# Reading a nanobody's grip on a NucS domain

The target is the endonuclease NucS domain-containing protein from Deinococcus, shown here as what may be one domain of it: MGLYAQDADGNYVVVELKRNNATQEAVHQLSRYVEAMSNTLPITARVRGILAAPGITRPAALSLERAGLEFREMQALPSARVTAAQPTLF

The binder is a nanobody of 116 residues, and its starting sequence is: QVQLQESGGGLVQPGGSLRLSCAASGDISRLRGMGWYRQSPGKQRELVATIASNGRIHHVYSVKGRFTISRENAKNAWYLQMNSLKPEDTGVYYCHAVTLLNRRSWGQGTQVTVSS

Modelled complex:
Amino acid sequence: MGLYAQDADGNYVVVELKRNNATQEAVHQLSRYVEAMSNTLPITARVRGILAAPGITRPAALSLERAGLEFREMQALPSARVTAAQPTLF
Amino acid sequence: QVQLQESGGGLVQPGGSLRLSCAASGDISRLRGMGWYRQSPGKQRELVATIASNGRIHHVYSVKGRFTISRENAKNAWYLQMNSLKPEDTGVYYCHAVTLLNRRSWGQGTQVTVSS
């Protein structure tokens, strides 16, 4: 499950949110979400993918960079928090 | 990475035709689609046509009915058939590839000159 938004430049943004340090599995999950979003849009539309987590392993960071995806460091989320897909975030 | 090489440009009279080719190589298994762009002297590069991996095609208004983008899967090649060419079609034509992760690649360009 991912979060969807558009940034100020009109790029589509896909966010994969992780409670713990992101691993290569998180990069693969984000990649699948970005690919699914990209398939629904004209090829001229720009799509960004952001992996948001408290930290990231070095192998995951390298994989993320090679895929052209972004990392955003976030404070660890409380275990009781529930995340669901949202239609738009600004 | 995706490598792109254009060919088929040249000098042609108004009303003439050219067929541009774009050969793709490298990591082409995950393409989202391909496009043709052009750049006239003193202007920004502009979209001409696109073809998505799902087969959806778009041509910009100024070339609609005159240009046709197409794809030959067996050769990993894409084409732009340009008919009824006008002097304003003069420019460098670039092949452009987009992957499913939105990595973008450009060819070196091929010159098209429409002049009487």

NucS enzymes cut DNA. The site considered here combines the end of one helix (Val34, Glu35, Ser38, Asn39), the loop that follows it (Leu41 to Arg46), the start of a strand (Val47, Arg48) and a second helix end around Glu65 to Gly68. It offers oily patches, such as Ile43, beside exposed backbone and charged side chains.

In the starting design, Arg30 and Arg32 in the binder's CDR1 reach this surface, Arg30 through a salt bridge with the target's Glu35. Thr50 in CDR2 rests on Ile43, and CDR3 residues 100 to 104 cover much of the rest. Structures and outcomes alike are computed, judged from predicted complexes rather than measured in a laboratory. Each variant is compared with the reference, the best design so far, and replaces it only where the text says so.

## Where CDR3 meets the first helix

The first variant carries two mutations, isoleucine in place of Arg30 and tyrosine in place of Leu100. Together they are computed to be strongly unfavorable, and the reference stays. Arg30 forms the salt bridge with Glu35, while Leu100 lies against Glu35 and its backbone hydrogen-bonds to Ser38. The variant has no dependable predicted placement, so its new contacts can't be read. Isoleucine cannot keep a salt bridge, which may contribute, but the pair doesn't show which change matters.

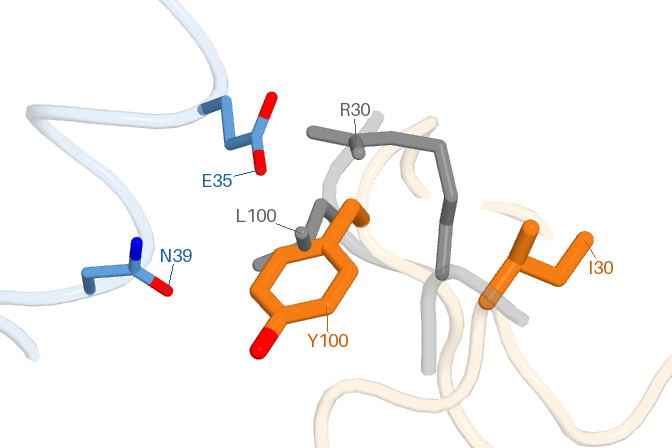
Isoleucine in place of Arg30 and tyrosine in place of Leu100 near the target's Glu35 and Asn39, with old side chains gray, new ones orange and target residues blue. Each close-up shows one of several predicted models, with close polar atoms joined by dashes; the text counts only contacts that most of the models share.

The next variant has glycine in place of Leu100, alone. This mutation is computed to be strongly unfavorable, so the reference is unchanged. Leucine's side chain covers part of Glu35; glycine has none to offer, and the model no longer settles on a trustworthy pose. The likely reason is the lost contact surface, perhaps along with a looser loop.

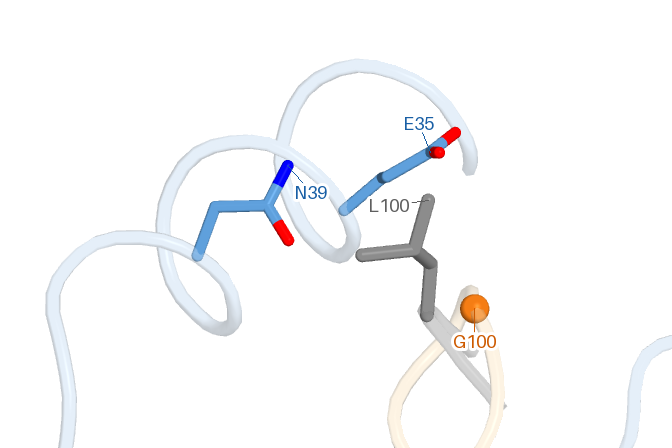
Glycine in place of Leu100, shown with the target's Glu35 and Asn39.

## The far side of CDR2 and the arginine of CDR1

Aspartate in place of His58, in CDR2, is computed to be neutral, and the reference is kept. Neither the histidine nor the aspartate has a lasting contact with the target. That distance probably explains why even a new negative charge changes so little.

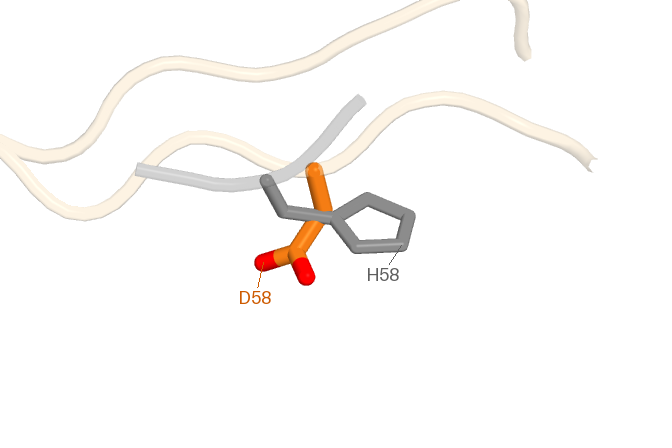
Aspartate in place of His58, with no target residue close enough to be drawn.

Threonine in place of Arg32, in CDR1, is computed to be strongly unfavorable, and the design before it remains the reference. Arg32's side chain hydrogen-bonds to the backbone of the target's Ser38, Pro42 and Ala45, and also lies against Ser38 and Ile43. With threonine, no reliable arrangement is predicted. Threonine is polar but much shorter and uncharged, so it probably cannot span the same set of partners.

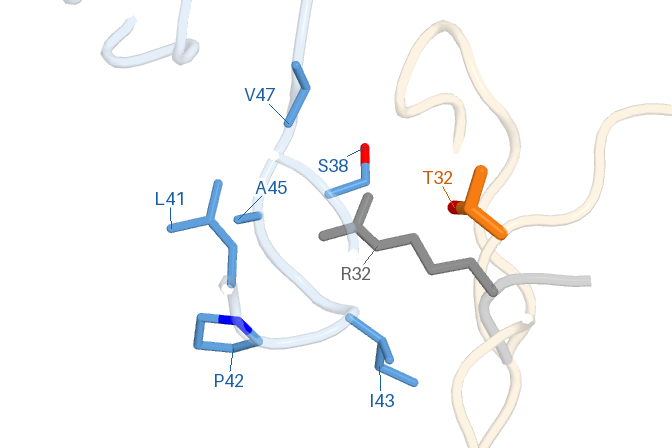
Threonine in place of Arg32, among the target's Ser38, Leu41, Pro42, Ile43, Ala45 and Val47.

## CDR3 between the two helices

Two neighboring mutations come next: tyrosine in place of Leu100 and alanine in place of Leu101. The pair is computed to be favorable, and this variant becomes the reference. Tyr100 now lies along Glu35, Ser38 and Asn39 and hydrogen-bonds to Asn39. Leu101 had touched Ser31, Val34, Glu35 and Ala67; Ala101 keeps only Ala67.

The rest of the interface shifts too. In CDR2, the side chains of Asn54 and Arg56 gain hydrogen bonds to the target's backbone, at Asn39 for both and also at Leu41 for Arg56. Asn102 gives up its contacts with Ser38 and Val47, and Arg103 its contact with Gly68. A plausible reading is that tyrosine, both aromatic and polar, suits this mixed surface while the smaller alanine makes room, but the two effects are not separated.

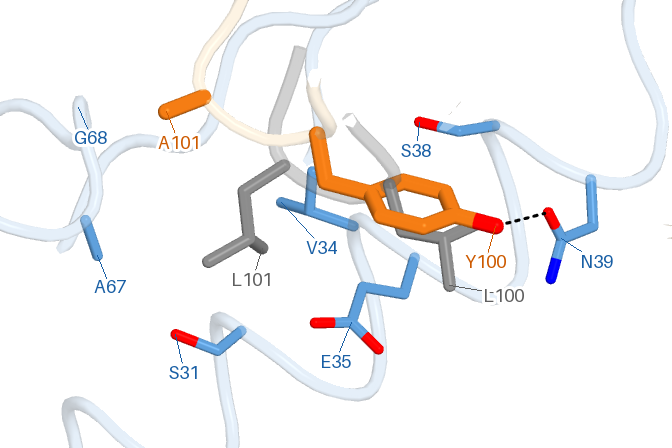
Tyrosine in place of Leu100 and alanine in place of Leu101, with the target's Glu35, Ser38, Asn39 and Ala67 among the residues drawn.

Isoleucine in place of Arg32 and methionine in place of Ala101 are tried together. The combination is computed to be strongly unfavorable, and the reference holds. Arg32 still has its backbone hydrogen bonds in the reference, and Ala101 sits on Ala67; the variant yields no pose worth interpreting. Isoleucine cannot form arginine's side-chain hydrogen bonds, which fits the earlier threonine result, though methionine's share remains unknown.

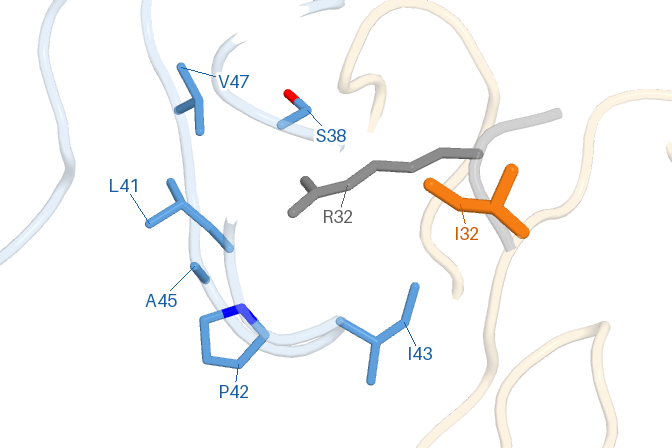
Isoleucine in place of Arg32, near the target's Ser38, Leu41, Pro42, Ile43, Ala45 and Val47.

Phenylalanine in place of Asn102 is computed to be strongly unfavorable, leaving the reference as it was. In the reference, Asn102 lies against the target's Arg46, and its side chain hydrogen-bonds to the backbone of Val47. Phenylalanine leaves the predicted placement uncertain. Its ring is larger and cannot hydrogen-bond as asparagine's side chain does, a likely handicap here.

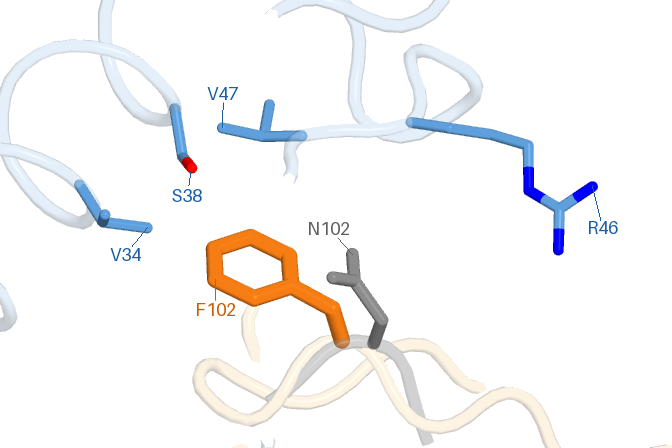
Phenylalanine in place of Asn102, with the target's Val34, Ser38, Arg46 and Val47.

Serine in place of Gly33 and histidine in place of Ala101 form another pair. It is computed to be strongly unfavorable, and the reference carries on. Gly33 only grazes Ile43, while Ala101 touches Ala67. No confident placement replaces those contacts. Both new side chains are larger and more polar than the old ones, so crowding is possible at either position, and the pair cannot say where.

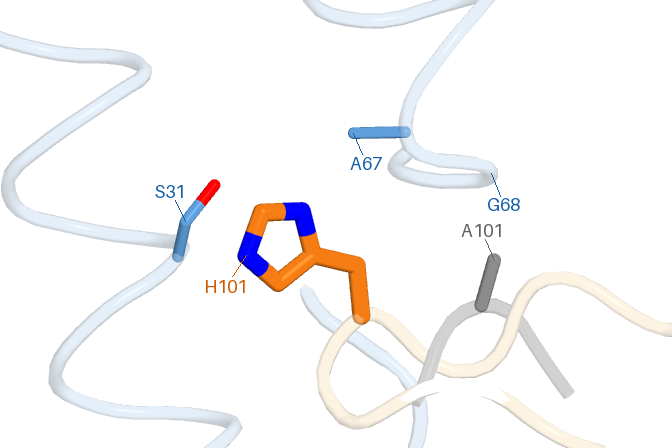
Histidine in place of Ala101, beside the target's Ser31, Ala67 and Gly68.

## CDR2 above Asn39, and its neighbors

Isoleucine in place of Asn54 is computed to be favorable, and it is carried forward in a new reference. Asn54's side chain had hydrogen-bonded to the backbone of the target's Asn39; Ile54 rests against Asn39 instead. One polar bond is traded for nonpolar contact. Perhaps isoleucine gains more from being partly shielded from water than the hydrogen bond was worth.

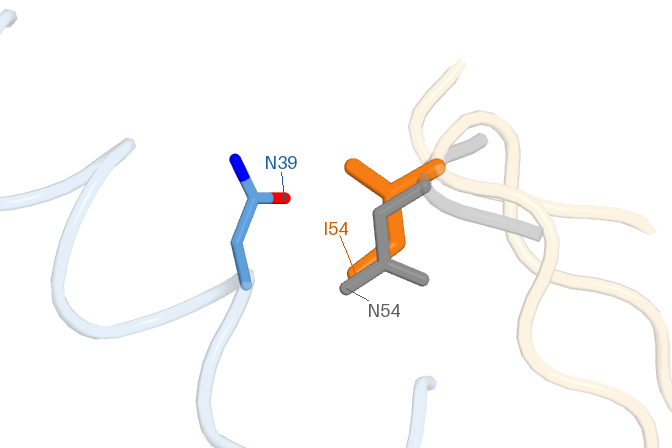
Isoleucine in place of Asn54, with the target's Asn39.

Valine in place of Arg103, in CDR3, is computed to be neutral, and the reference stays. Arg103's side chain hydrogen-bonds to the backbone of Glu65 and Arg66 on the target, whereas Val103 has no steady contact. Those bonds therefore seem to add little overall, possibly because holding a charged, flexible side chain in place offsets their benefit.

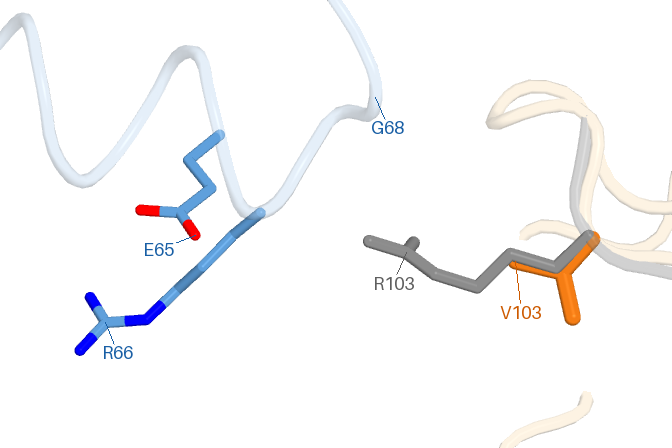
Valine in place of Arg103, near the target's Glu65, Arg66 and Gly68.

With lysine in place of Arg56, in CDR2, the outcome is again computed to be neutral, and the reference is retained. Arg56 hydrogen-bonds to the backbone of Asn39 and Leu41; Lys56 keeps the bond to Asn39 and loses the one to Leu41. The shared positive charge and hydrogen-bonding ability may be enough at this position.

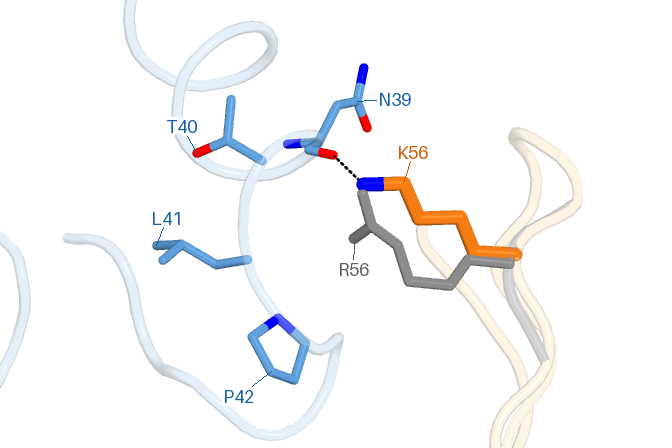
Lysine in place of Arg56, with the target's Asn39, Thr40, Leu41 and Pro42.

Tyrosine in place of Arg30 and methionine in place of Gly35, both in CDR1, are computed to be neutral as a pair. The reference does not change. Arg30 no longer has a steady contact in this reference, and Tyr30 finds none either. Met35 does reach Ile43, where Gly35 had touched nothing. That added oily contact brings no visible gain, and the contacts don't explain why.

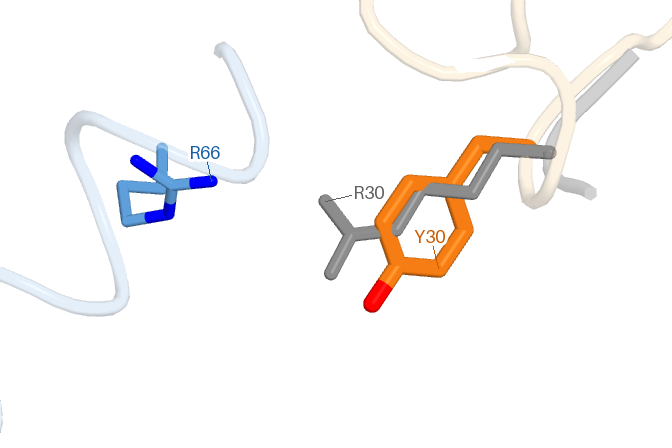
Tyrosine in place of Arg30, with the target's Arg66.

Valine in place of Ala52, in CDR2, is computed to be plainly unfavorable, so the reference is kept. Ala52 lightly brushes Ile43; Val52 brushes Asn39, Leu41 and Ile43. Elsewhere, Val98 comes to rest on Ile43 and Arg104 hydrogen-bonds to that residue's backbone, but Arg32 loses its bond to the backbone of Ser38. The bulkier valine may disturb the fit that Arg32 relies on.

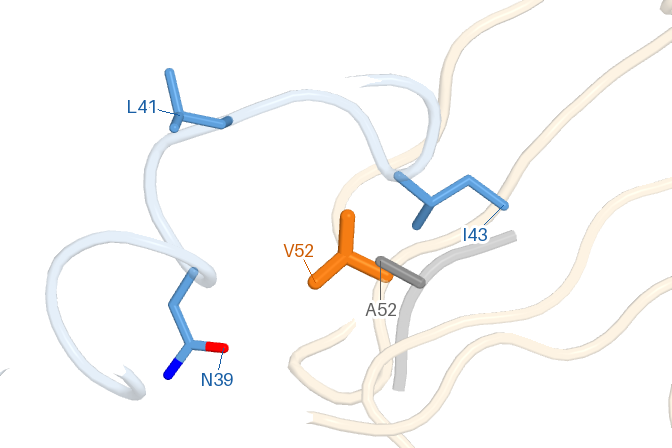
Valine in place of Ala52, beside the target's Asn39, Leu41 and Ile43.

## CDR2 and CDR3 around the connecting loop

Tyrosine in place of Arg56 and asparagine in place of Tyr100 are combined next. They are computed to be strongly unfavorable, and the reference survives intact. Arg56 supplies the backbone hydrogen bonds to Asn39 and Leu41, while Tyr100 covers Glu35, Ser38 and Asn39. The model offers no firm pose for the variant. Asparagine lacks tyrosine's broad aromatic ring, a probable loss, but the change at Arg56 may matter as much.

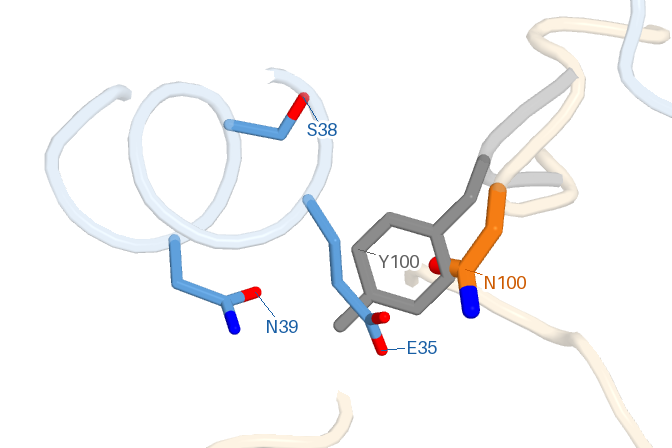
Asparagine in place of Tyr100, laid onto the earlier design's pose, with the target's Glu35, Ser38 and Asn39.

Glutamate in place of Arg104, in CDR3, is computed to be favorable, and the variant becomes the reference. Arg104 had merely skimmed Thr44, and Glu104 has no steady contact at all. Val98 now rests on Ile43, yet the same contact appeared with valine at position 52, in an unfavorable variant. The contacts alone do not account for this gain.

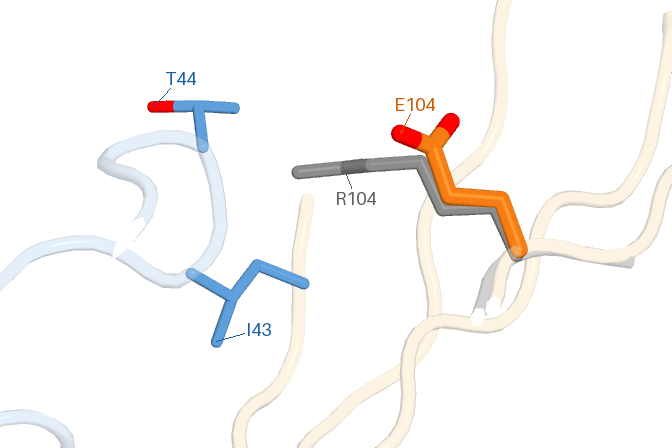
Glutamate in place of Arg104, near the target's Ile43 and Thr44.

Aspartate in place of Asn102 and glutamate in place of Arg103 are introduced together. This pair is computed to be strongly unfavorable, and the reference stands. Asn102 touches Arg46 and hydrogen-bonds to the backbone of Val47; Arg103 makes slight contact with Glu65 and Arg66. No dependable pose follows. Losing Arg103 was tolerable when valine took its place, so the added negative charges are suspects, with Glu65 close by, but neither mutation is isolated.

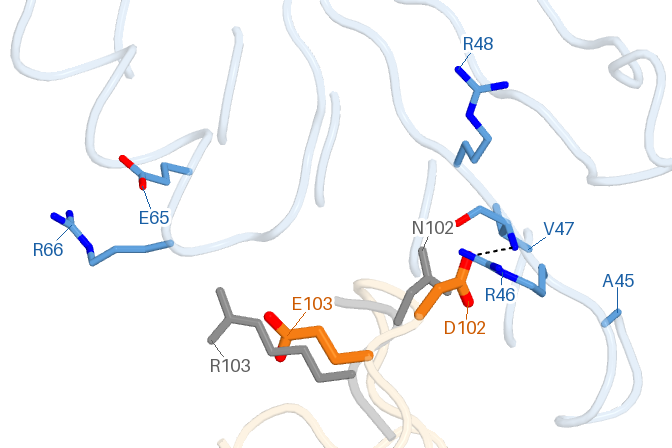
Aspartate in place of Asn102 and glutamate in place of Arg103, with the target's Arg46, Val47, Glu65 and Arg66 among the residues drawn.

Aspartate in place of Gly33, in CDR1, is computed to be strongly unfavorable, and the reference remains. Gly33 lies just within reach of Ile43, and the variant has no well-defined placement. A charged side chain is likely a poor match for the oily isoleucine, and it is also bulkier than glycine.

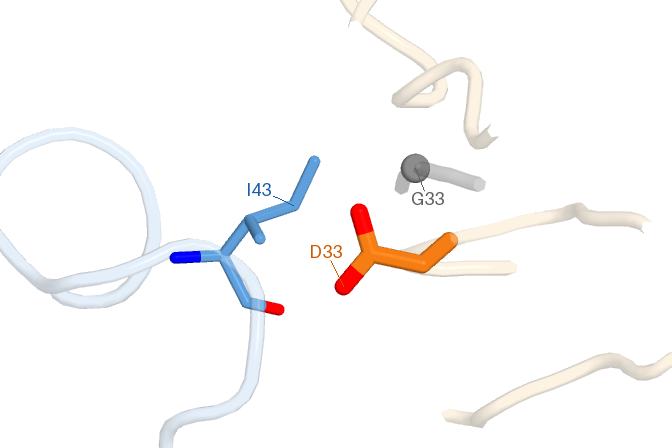
Aspartate in place of Gly33, with the target's Ile43.

## The complete interface

The best design overall is the one with glutamate at position 104. It also carries Ile54, Tyr100 and Ala101, and is computed to be far more favorable than the start. Its sequence is: QVQLQESGGGLVQPGGSLRLSCAASGDISRLRGMGWYRQSPGKQRELVATIASIGRIHHVYSVKGRFTISRENAKNAWYLQMNSLKPEDTGVYYCHAVTYANRESWGQGTQVTVSS

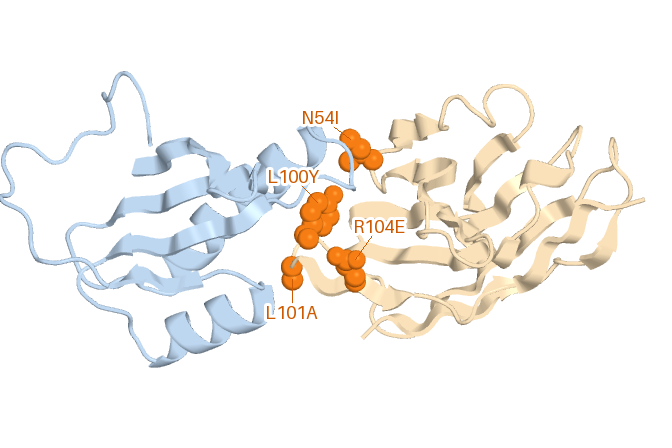
The whole final complex, with the target pale blue, the binder pale orange and the side chains that differ from the start as orange spheres.

## What this target wants from a binder

The predictions favor a long, positively charged arginine at position 32, where it can reach the backbone of Ser38, Pro42 and Ala45; threonine alone fails there, and isoleucine fails in company. They also favor asparagine at 102, facing Arg46 and Val47. Phenylalanine is a poor substitute, and aspartate is doubtful.

Position 100 needs a side chain with real surface against the first helix. Tyrosine serves well beside Ala101 but not in the pair with Ile30, so its value depends on its surroundings. At 101, small alanine belongs to the best design, while larger replacements appear only in unfavorable pairs.

In CDR2, the predictions favor nonpolar isoleucine at 54 over Asn39, small alanine at 52, and arginine or lysine at 56. Glycine at 33 is best left alone near Ile43. Positions 58 and 103 tolerate some change, though glutamate at 103 is suspect, and glutamate at 104 helps for reasons the contacts leave open. Above all, the predictions advise against giving up Arg32 or Asn102, or adding bulk or charge where the binder sits close to the connecting loop.